The target is a helix-turn-helix domain protein, with this sequence: MRVAFAKALKNARKSRELTQEDFSGVSSRTYLSSLERGQKSPTLDKLQTLAQTIGIHCLSLIALTYLYSEKEKDLETLLLRIKNEVESIKKH

The site combines helices and loops from two stretches of the chain, one rich in charged side chains and the other mostly neutral. The binder is an antibody Fv, numbered sequentially along each chain, and it starts as: VH: QVQLVQSGAEVKKPGASVKVSCKASGYTYPANIMHWVRQAPGQGLEWMGYIKFASRRAKYNEKFKGKATMTSDTSASTAYMELSSLRSDDTAVYYCARGALYTIFFGYWGQGTTVTVSS VL: DIVMTQSPSTLSASVGDRVTITCKASQSVRMNLAWYQQKPGKAPKLLISDAAILQSGVPSRFSGSGSGTEFTLTISSLQPDDFATYFCQQGYNNIWTFGQGTKLEIK

The two are predicted to dock like this:
């Protein structure tokens, strides 16, 4: 999971032409480098601020992580599962 | 709650320069990119480029390279755009803009700064 | 460079009408397309991001569809507040390009 997340984070960052320096308001360069080397996992709060800096939903980083880890092969199937599970838990 | 407040209208002569400011407020965590958009009178919108607050690096639309210079002052939460060697066809409203939550598309806009270039 | 072409340039319609505005990209932008509304003297307002995602506070009569090179903005039942100019914008590959605009006028 850490290696897949590292790849997801690095690819998402590069897709917006951001350097690690562009995250200095929300994360140290050392911490961000550790994430992109697969050495650490972010907290939920850190995940949210990283995703917002990139301009994507934090769930997009998580979904991309699962696709890169090959735990999910098909994004549409993953999204359908999430929708069904969330709607069932909400009970409204 | 997020506000972008731009400097006031400017009237300039050809050959002069102008510097427009855009002050951001209401952010609890910095979105680090400010975009600039031009709209000539009666015309459409043109993306000019952006400035990244942390790295202070800009990216320009090719059309505006050499015309526009984008800078930032992170401590003041303010972005600047300078237009050089003004011509009458630089007369326009200039907007600053930032991405909305969860998107790269522009959910927050300044009120616009009118720059008029006339002899 | 990706060129964004809107049609029509001007549209006359009445309150209650269903209107459709089209935006065409010179090459695929996938789902990286937004729609904005602009009234005279005002900054643009983001209506729809990512081709079809309605922004908070935007009435449900607005909808977006399409992908790749062809996109539509639909207003299902025009209200008086909807007479404005509409712009599409692509955001593919960290470059943003607006369409030329569609002016929606009262008939």
């Amino acid at each position: 999971m850490r290696v897949a997340f590292a790849k997801a984070l690095k690819n998402a960052r590069k897709s917006r032409e951001l350097t690690q320096e562009d995250f200095s308001g929300v994360s140290s360069r050392t911490y961000l480098s550790s994430l992109e080397r697969g050495q650490k996992s972010p907290t939920l709060d850190k995940l949210q601020t990283l995703a917002q800096t990139i301009g994507i939903h934090c769930l997009s980083l998580i979904a991309l992580t699962y696709l890169y880890s090959e735990k999910e092969k098909d994004l549409e199937t993953l999204l359908l599962r999430i929708k069904n599970e969330v709607e069932s838990i909400k009970k409204h | 709650q997020v506000q972008l407040v731009q400097s006031g209208a400017e009237v300039k002569k050809p050959g002069a320069s102008v510097k427009v400011s855009c002050k951001a407020s209401g952010y609890t965590y910095p979105a680090n990119i400010m975009h600039w958009v031009r709209q000539a009178p009666g015309q459409g919108l043109e993306w000019m480029g952006y400035i990244k607050f942390a790295s202070r690096r800009a990216k320009y639309n090719e059309k505006f390279k050499g015309k526009a210079t984008m800078t930032s002052d992170t401590s003041a939460s303010t972005a600047y755009m300078e237009l050089s060697s003004l011509r009458s066809d630089d007369t326009a409203v200039y907007y600053c803009a930032r991405g909305a939550l969860y998107t790269i598309f522009f959910g927050y806009w300044g009120q616009g700064t009118t720059v008029t270039v006339s002899s | 460079d990706i060129v964004m072409t809107q049609s029509p340039s001007t549209l006359s319609a009445s309150v209650g009408d269903r209107v459709t505005i089209t935006c065409k990209a010179s090459q695929s932008v996938r789902m990286n397309l937004a729609w904005y509304q602009q009234k005279p003297g005002k900054a643009p307002k983001l209506l729809i991001s990512d081709a079809a995602i309605l922004q908070s506070g935007v009435p449900s009569r607005f909808s977006g569809s399409g992908s790749g090179t062809e996109f539509t903005l639909t207003i299902s039942s025009l209200q008086p507040d909807d007479f404005a100019t509409y712009f599409c914008q692509q955001g593919y590959n960290n470059i943003w390009t607006f369409g030329q605009g569609t002016k929606l006028e009262i008939k």

The first stretch runs from target S15 to V26, and the second from target Q48 to H57. Every structure here is modelled and every binding effect is predicted by scoring the modelled interface, so nothing is measured. Each mutant is compared with the parent, the best design up to that point, and its edits are kept only if it replaces that parent.

The first mutant combines heavy-chain Y29R and K52R. In CDR-H1, Y29 rests against target T49 and Q52, while K52 in CDR-H2 forms a salt bridge with target D22 and a hydrogen bond to the E17 backbone. Computed binding goes down. R52 keeps both polar links and R29 hydrogen-bonds to target Q52, but close contact with target D22 and T49 is lost, which may explain the drop.

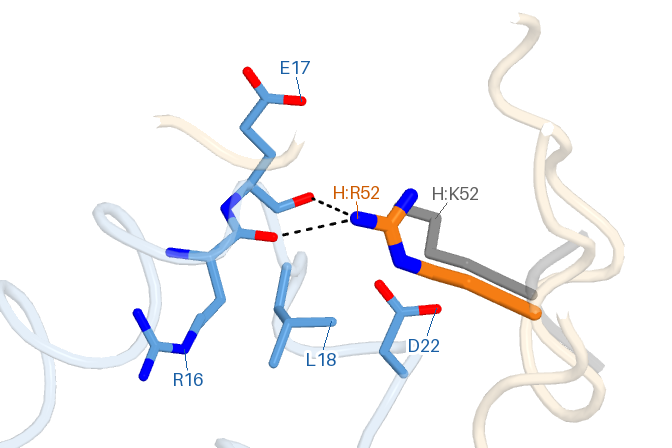
Heavy-chain K52R is shown with the old side chain in gray, the new one in orange, and target R16, E17, L18 and D22 in blue. These views use one predicted model apiece and draw its polar contacts as dashes; the text goes by what most predictions agree on, which may be fewer bonds.

Next come heavy-chain S55N and T103L. S55 in CDR-H2 hydrogen-bonds to target D22, and T103 in CDR-H3 grazes target G55. The mutant is predicted to bind far worse. It cannot be placed reliably on the target, and the two edits cannot be judged separately.

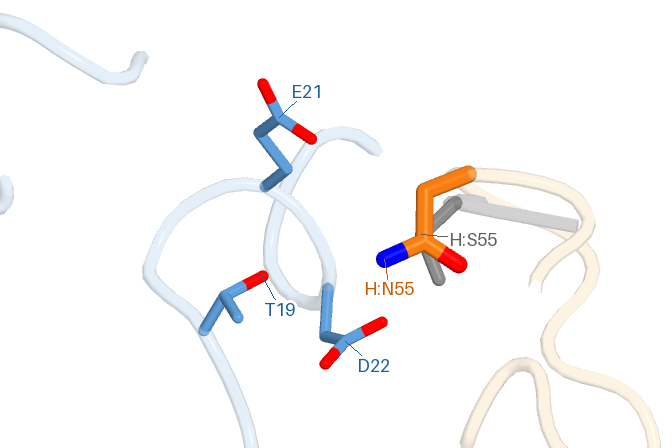
Heavy-chain S55N appears beside target T19, E21 and D22.

Heavy-chain Y29S removes the ring that lies against target T49 and Q52. Computed binding is about unchanged, and the parent stays. Serine makes no lasting contact, so the ring seems to contribute little.

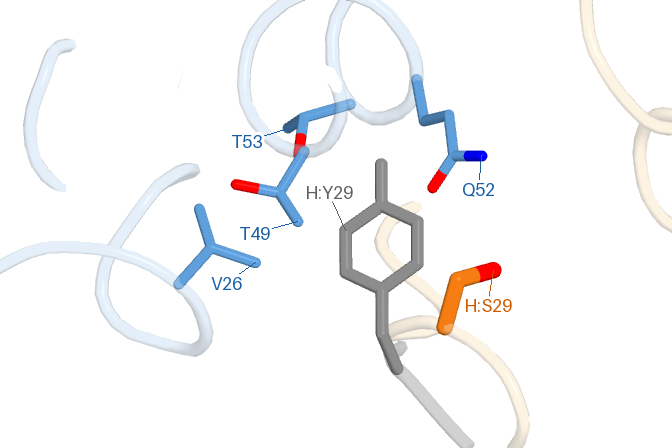
Heavy-chain Y29S is drawn with target V26, T49, Q52 and T53.

Heavy-chain S55Y and Y102L change the serine bonded to target D22 and the CDR-H3 tyrosine leaning on target H57. The pair is far inferior by the score, with no dependable binding geometry. Added bulk at the serine or loss of the tyrosine ring could be responsible.

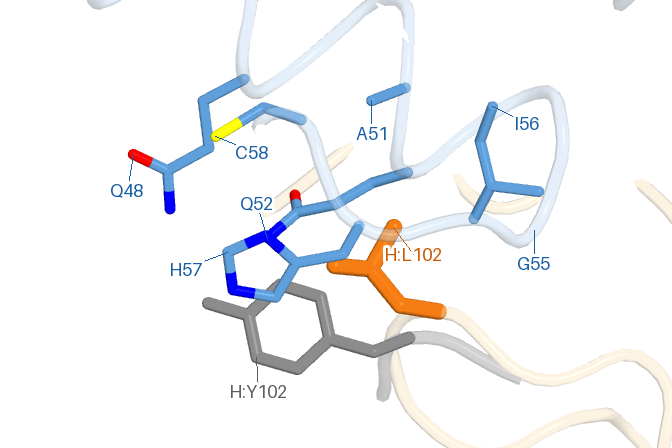
Heavy-chain Y102L is laid onto the parent's pose near target Q52, I56 and H57.

Heavy-chain S55R alone replaces the hydroxyl that bonds to target D22. Computed binding falls sharply, and the pose becomes uncertain. Arginine might seem a natural partner for aspartate, but every mutant with a larger residue here has fared badly, suggesting that space matters more than charge.

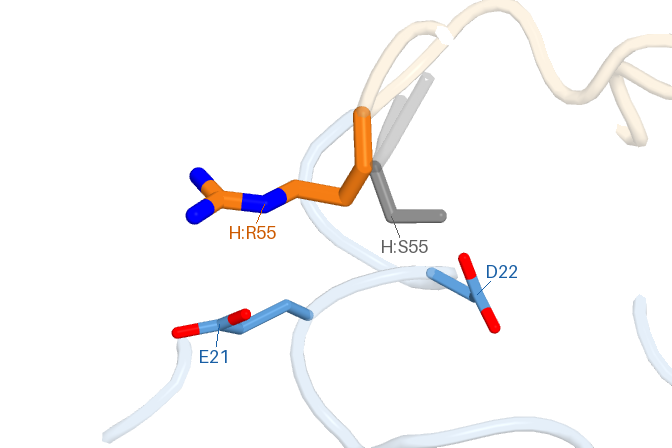
Heavy-chain S55R is shown near target E21 and D22.

Light-chain N94Y alters a CDR-L3 asparagine that nestles against target R16 and E17, hydrogen-bonding to the backbone of the first and the side chain of the second. This mutant is predicted to bind much worse. No trustworthy pose emerges, perhaps because a large ring cannot reproduce the small amide's bonds.

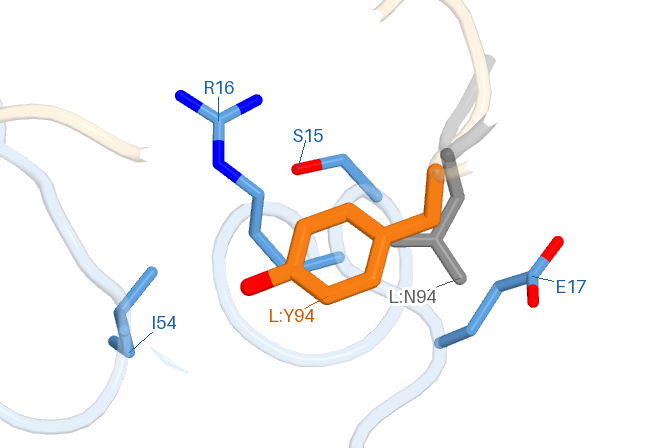
Light-chain N94Y appears with target S15, R16, E17 and I54.

Light-chain N94D gives that same neighbour of target R16 and E17 a negative charge at nearly constant size. Computed binding goes down steeply, and the contacts cannot be read with confidence. Size alone therefore seems an incomplete explanation. Aspartate lacks the amide's hydrogen-bond donor and may also repel target E17.

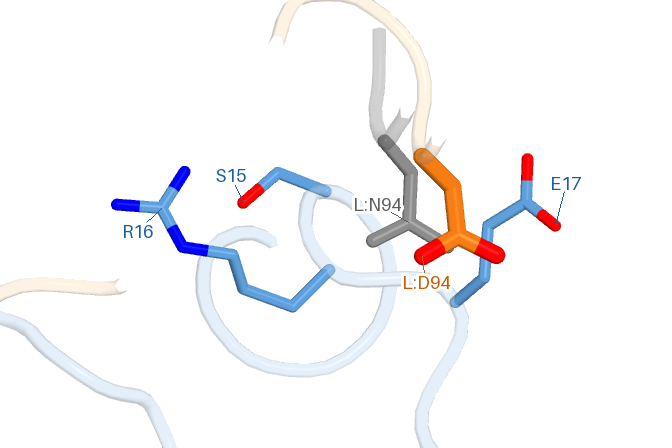
Light-chain N94D is drawn beside target S15, R16 and E17.

Heavy-chain Y29H and Y102T replace two tyrosines, the first touching target T49 and Q52 and the second target H57. By the score the mutant is far inferior, and its placement is unreliable. Since heavy-chain position 29 tolerates serine, Y102T is the likelier cause, though it is not tested alone.

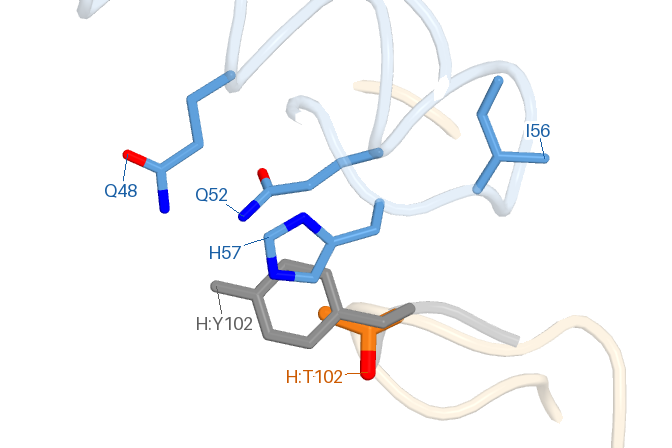
Heavy-chain Y102T is shown with target Q48, Q52, I56 and H57.

Heavy-chain Y102N is paired with light-chain N94Y, changing the contacts with target H57 and with target R16 and E17, respectively. The mutant is predicted to bind far worse and has no settled pose. N94Y is already very costly alone, so this says little about Y102N.

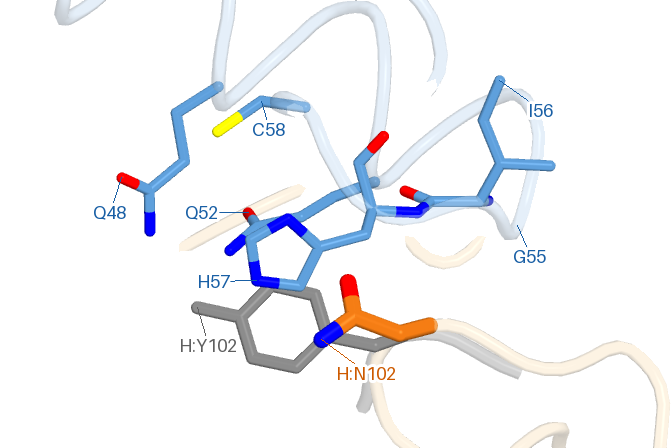
Heavy-chain Y102N appears near target Q52, G55, I56 and H57.

Heavy-chain G99R in CDR-H3 comes with light-chain L33V in CDR-L1. Neither old residue touches the target consistently. Computed binding goes up, and this mutant becomes the parent. R99 hydrogen-bonds to the backbone of target Q52 and T53, while V33 makes no regular contact. Heavy-chain Y50 and Y102 gain bonds to target E17 and Q52, respectively, although heavy-chain S55 loses its bond to target D22 and light-chain N94 its bond to target E17. Arginine suits the exposed carbonyls near a helix end, a plausible source of the gain, but neither edit is isolated.

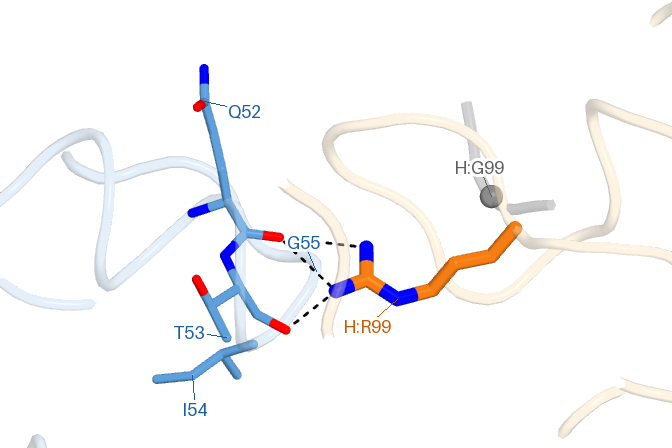
Heavy-chain G99R is drawn with target Q52, T53, I54 and G55.

Heavy-chain Y29F and R99N follow. In this parent Y29 has no stable contact, and R99 holds the backbone of target Q52 and T53. The score is about level, so the parent stays. N99 loses those bonds, but F29 settles against target Q52 and heavy-chain A54 and S55 regain target D22, possibly compensating.

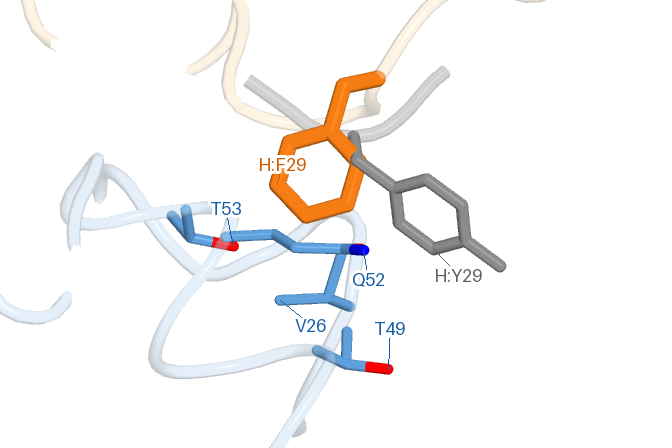
Heavy-chain Y29F is shown beside target V26, T49, Q52 and T53.

Heavy-chain Y29F is then combined with R99D, putting an acid in place of the arginine bonded to target Q52 and T53. Computed binding hardly moves. F29 only brushes target Q52 and D99 target R16, while heavy-chain A54 and S55 again recover target D22. Arginine thus appears dispensable, at least alongside F29.

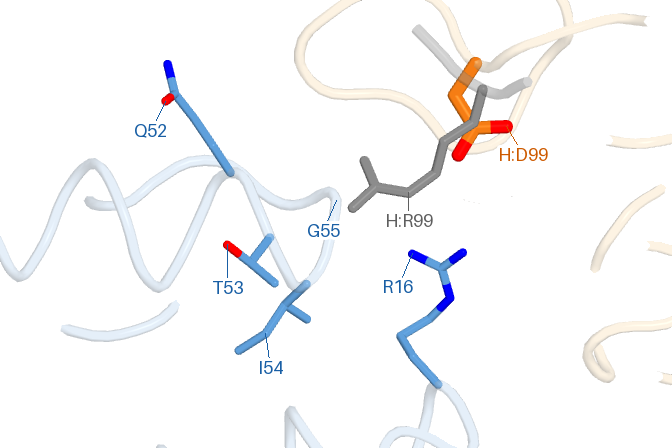
Heavy-chain R99D appears with target R16, Q52, T53 and G55.

Light-chain M31L changes a CDR-L1 methionine with no persistent target contact. The mutant is predicted to bind about as well as the parent and is not kept. Leucine also stays out of the interface, which probably explains the indifference.

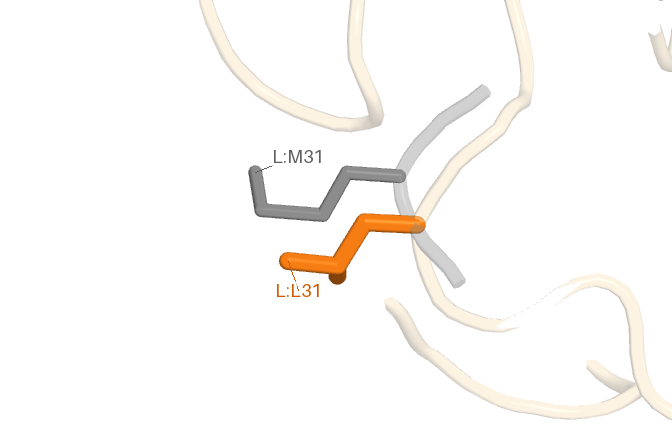
Light-chain M31L is shown with no target residue near enough to draw.

Heavy-chain K59S shortens a CDR-H2 lysine that lies along target E17 and forms a salt bridge with it. The result is inferior by the score. Serine no longer holds the target, and heavy-chain Y50 and Y102 lose their bonds to target E17 and Q52. The charge pair likely helps to seat the wider interface.

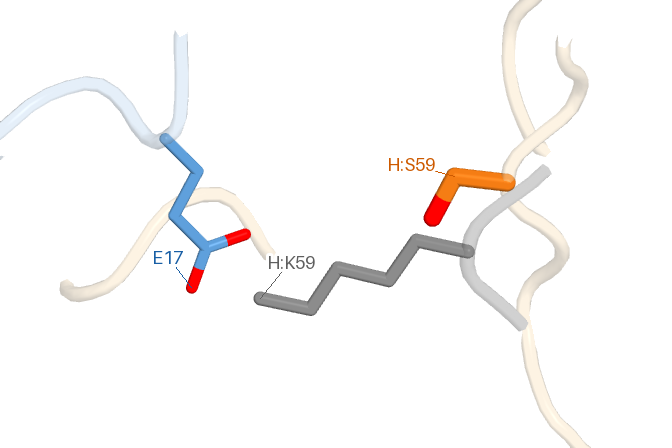
Heavy-chain K59S is drawn with target E17.

Heavy-chain P30F and A54L enlarge two residues. P30 in CDR-H1 now has no regular contact, and A54 in CDR-H2 just skims target E21, D22 and S24. The mutant is predicted to bind better and becomes the parent. L54 presses against target D22, F30 lightly touches target Q52 and T53, and heavy-chain S55 bonds to target D22 through both backbone and side chain. Leucine may steady the loop around that aspartate, though the gain belongs to the pair.

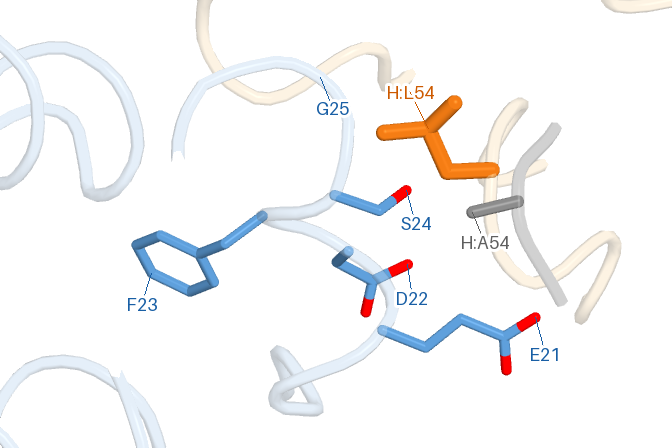
Heavy-chain A54L appears beside target E21, D22 and S24.

Heavy-chain N32P edits a CDR-H1 asparagine that bonds to the target D22 backbone in the starting design but has no steady partner in the parent. The mutant is superior by the score and is carried forward. Proline fits against target L18 and T53, so a compact nonpolar ring probably suits this patch better than an unpaired amide. It may also stiffen the loop.

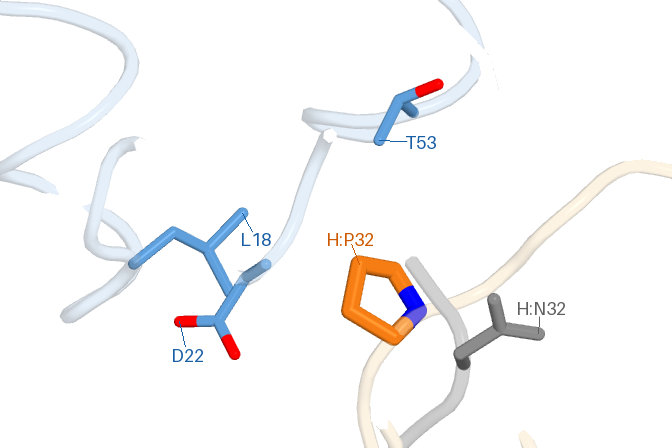
Heavy-chain N32P is shown with target L18, D22 and T53.

Heavy-chain Y29P places another proline in that loop, where tyrosine now rests on target Q52. Computed binding goes down. P29 still touches target Q52, but heavy-chain P32 loses target L18 and T53, and heavy-chain A31 replaces I33 against that leucine. Heavy-chain R99 also comes close to the like-charged target R16. Because serine is tolerated here in an earlier parent, proline's constraint on the backbone is a likelier cause than the missing aromatic ring.

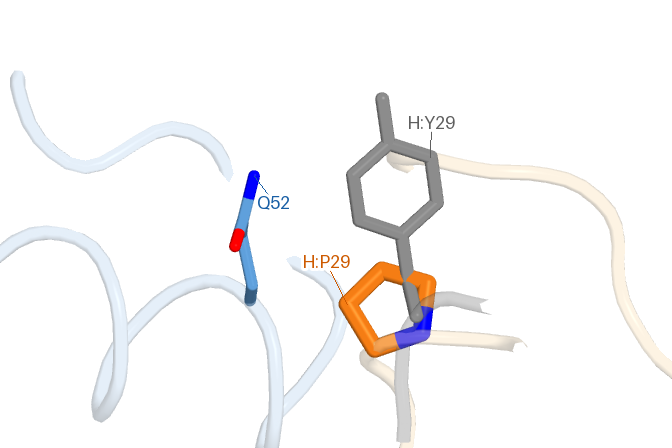
Heavy-chain Y29P is drawn beside target Q52.

Heavy-chain P32N and L54G replace the proline against target L18 and T53 and the leucine against target D22 and S24. The mutant is predicted to bind far worse. Neither new residue keeps a contact, heavy-chain I33 leaves target L18, and heavy-chain S55 loses both bonds to target D22. Weakening two neighbouring patches at once may account for the size of the loss.

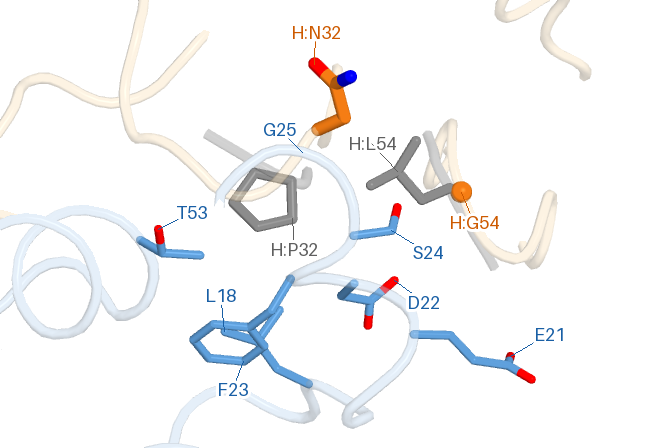
Heavy-chain P32N and L54G appear with target L18, D22, S24 and T53.

The best design carries heavy-chain P30F, N32P, A54L and G99R with light-chain L33V. It is predicted to bind far better than the start, and its interface is modelled with confidence. Its sequence is: VH: QVQLVQSGAEVKKPGASVKVSCKASGYTYFAPIMHWVRQAPGQGLEWMGYIKFLSRRAKYNEKFKGKATMTSDTSASTAYMELSSLRSDDTAVYYCARRALYTIFFGYWGQGTTVTVSS VL: DIVMTQSPSTLSASVGDRVTITCKASQSVRMNVAWYQQKPGKAPKLLISDAAILQSGVPSRFSGSGSGTEFTLTISSLQPDDFATYFCQQGYNNIWTFGQGTKLEIK

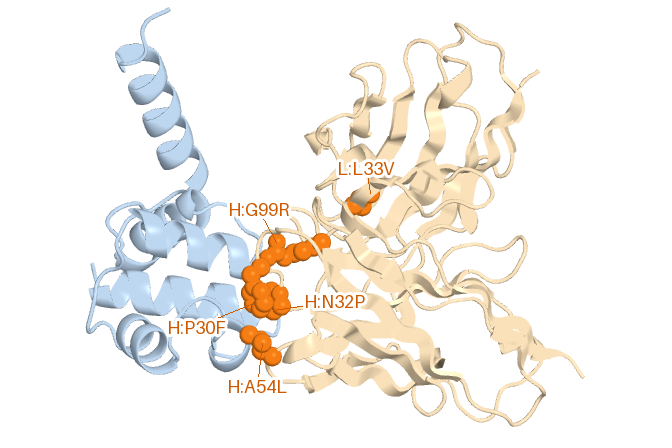
The whole final complex shows the target in pale blue, the binder in pale orange, and side chains that differ from the start as orange spheres.

The predictions favor a binder that meets the target's acids with positive charges and well-placed hydrogen-bond donors. Target E17 takes heavy-chain K59 and Y50, with the small neutral amide of light-chain N94 alongside, and target D22 takes heavy-chain K52 and S55. Around these they favor close nonpolar contact: heavy-chain P32 on target L18 and T53 and, as a pair, heavy-chain L54 on target D22 and S24 with F30 on target V26. Along target Q52 to H57, an aromatic residue at heavy-chain 102 appears preferred, though it is only ever changed with another edit, and heavy-chain R99 adds backbone bonds that seem replaceable.

The changes to avoid are enlarging heavy-chain S55, putting bulk or negative charge at light-chain 94, removing the charge at heavy-chain 59, and stripping the nonpolar contacts at heavy-chain 32 and 54. Light-chain 31 and heavy-chain 29 look more forgiving, although proline is disfavored at the latter.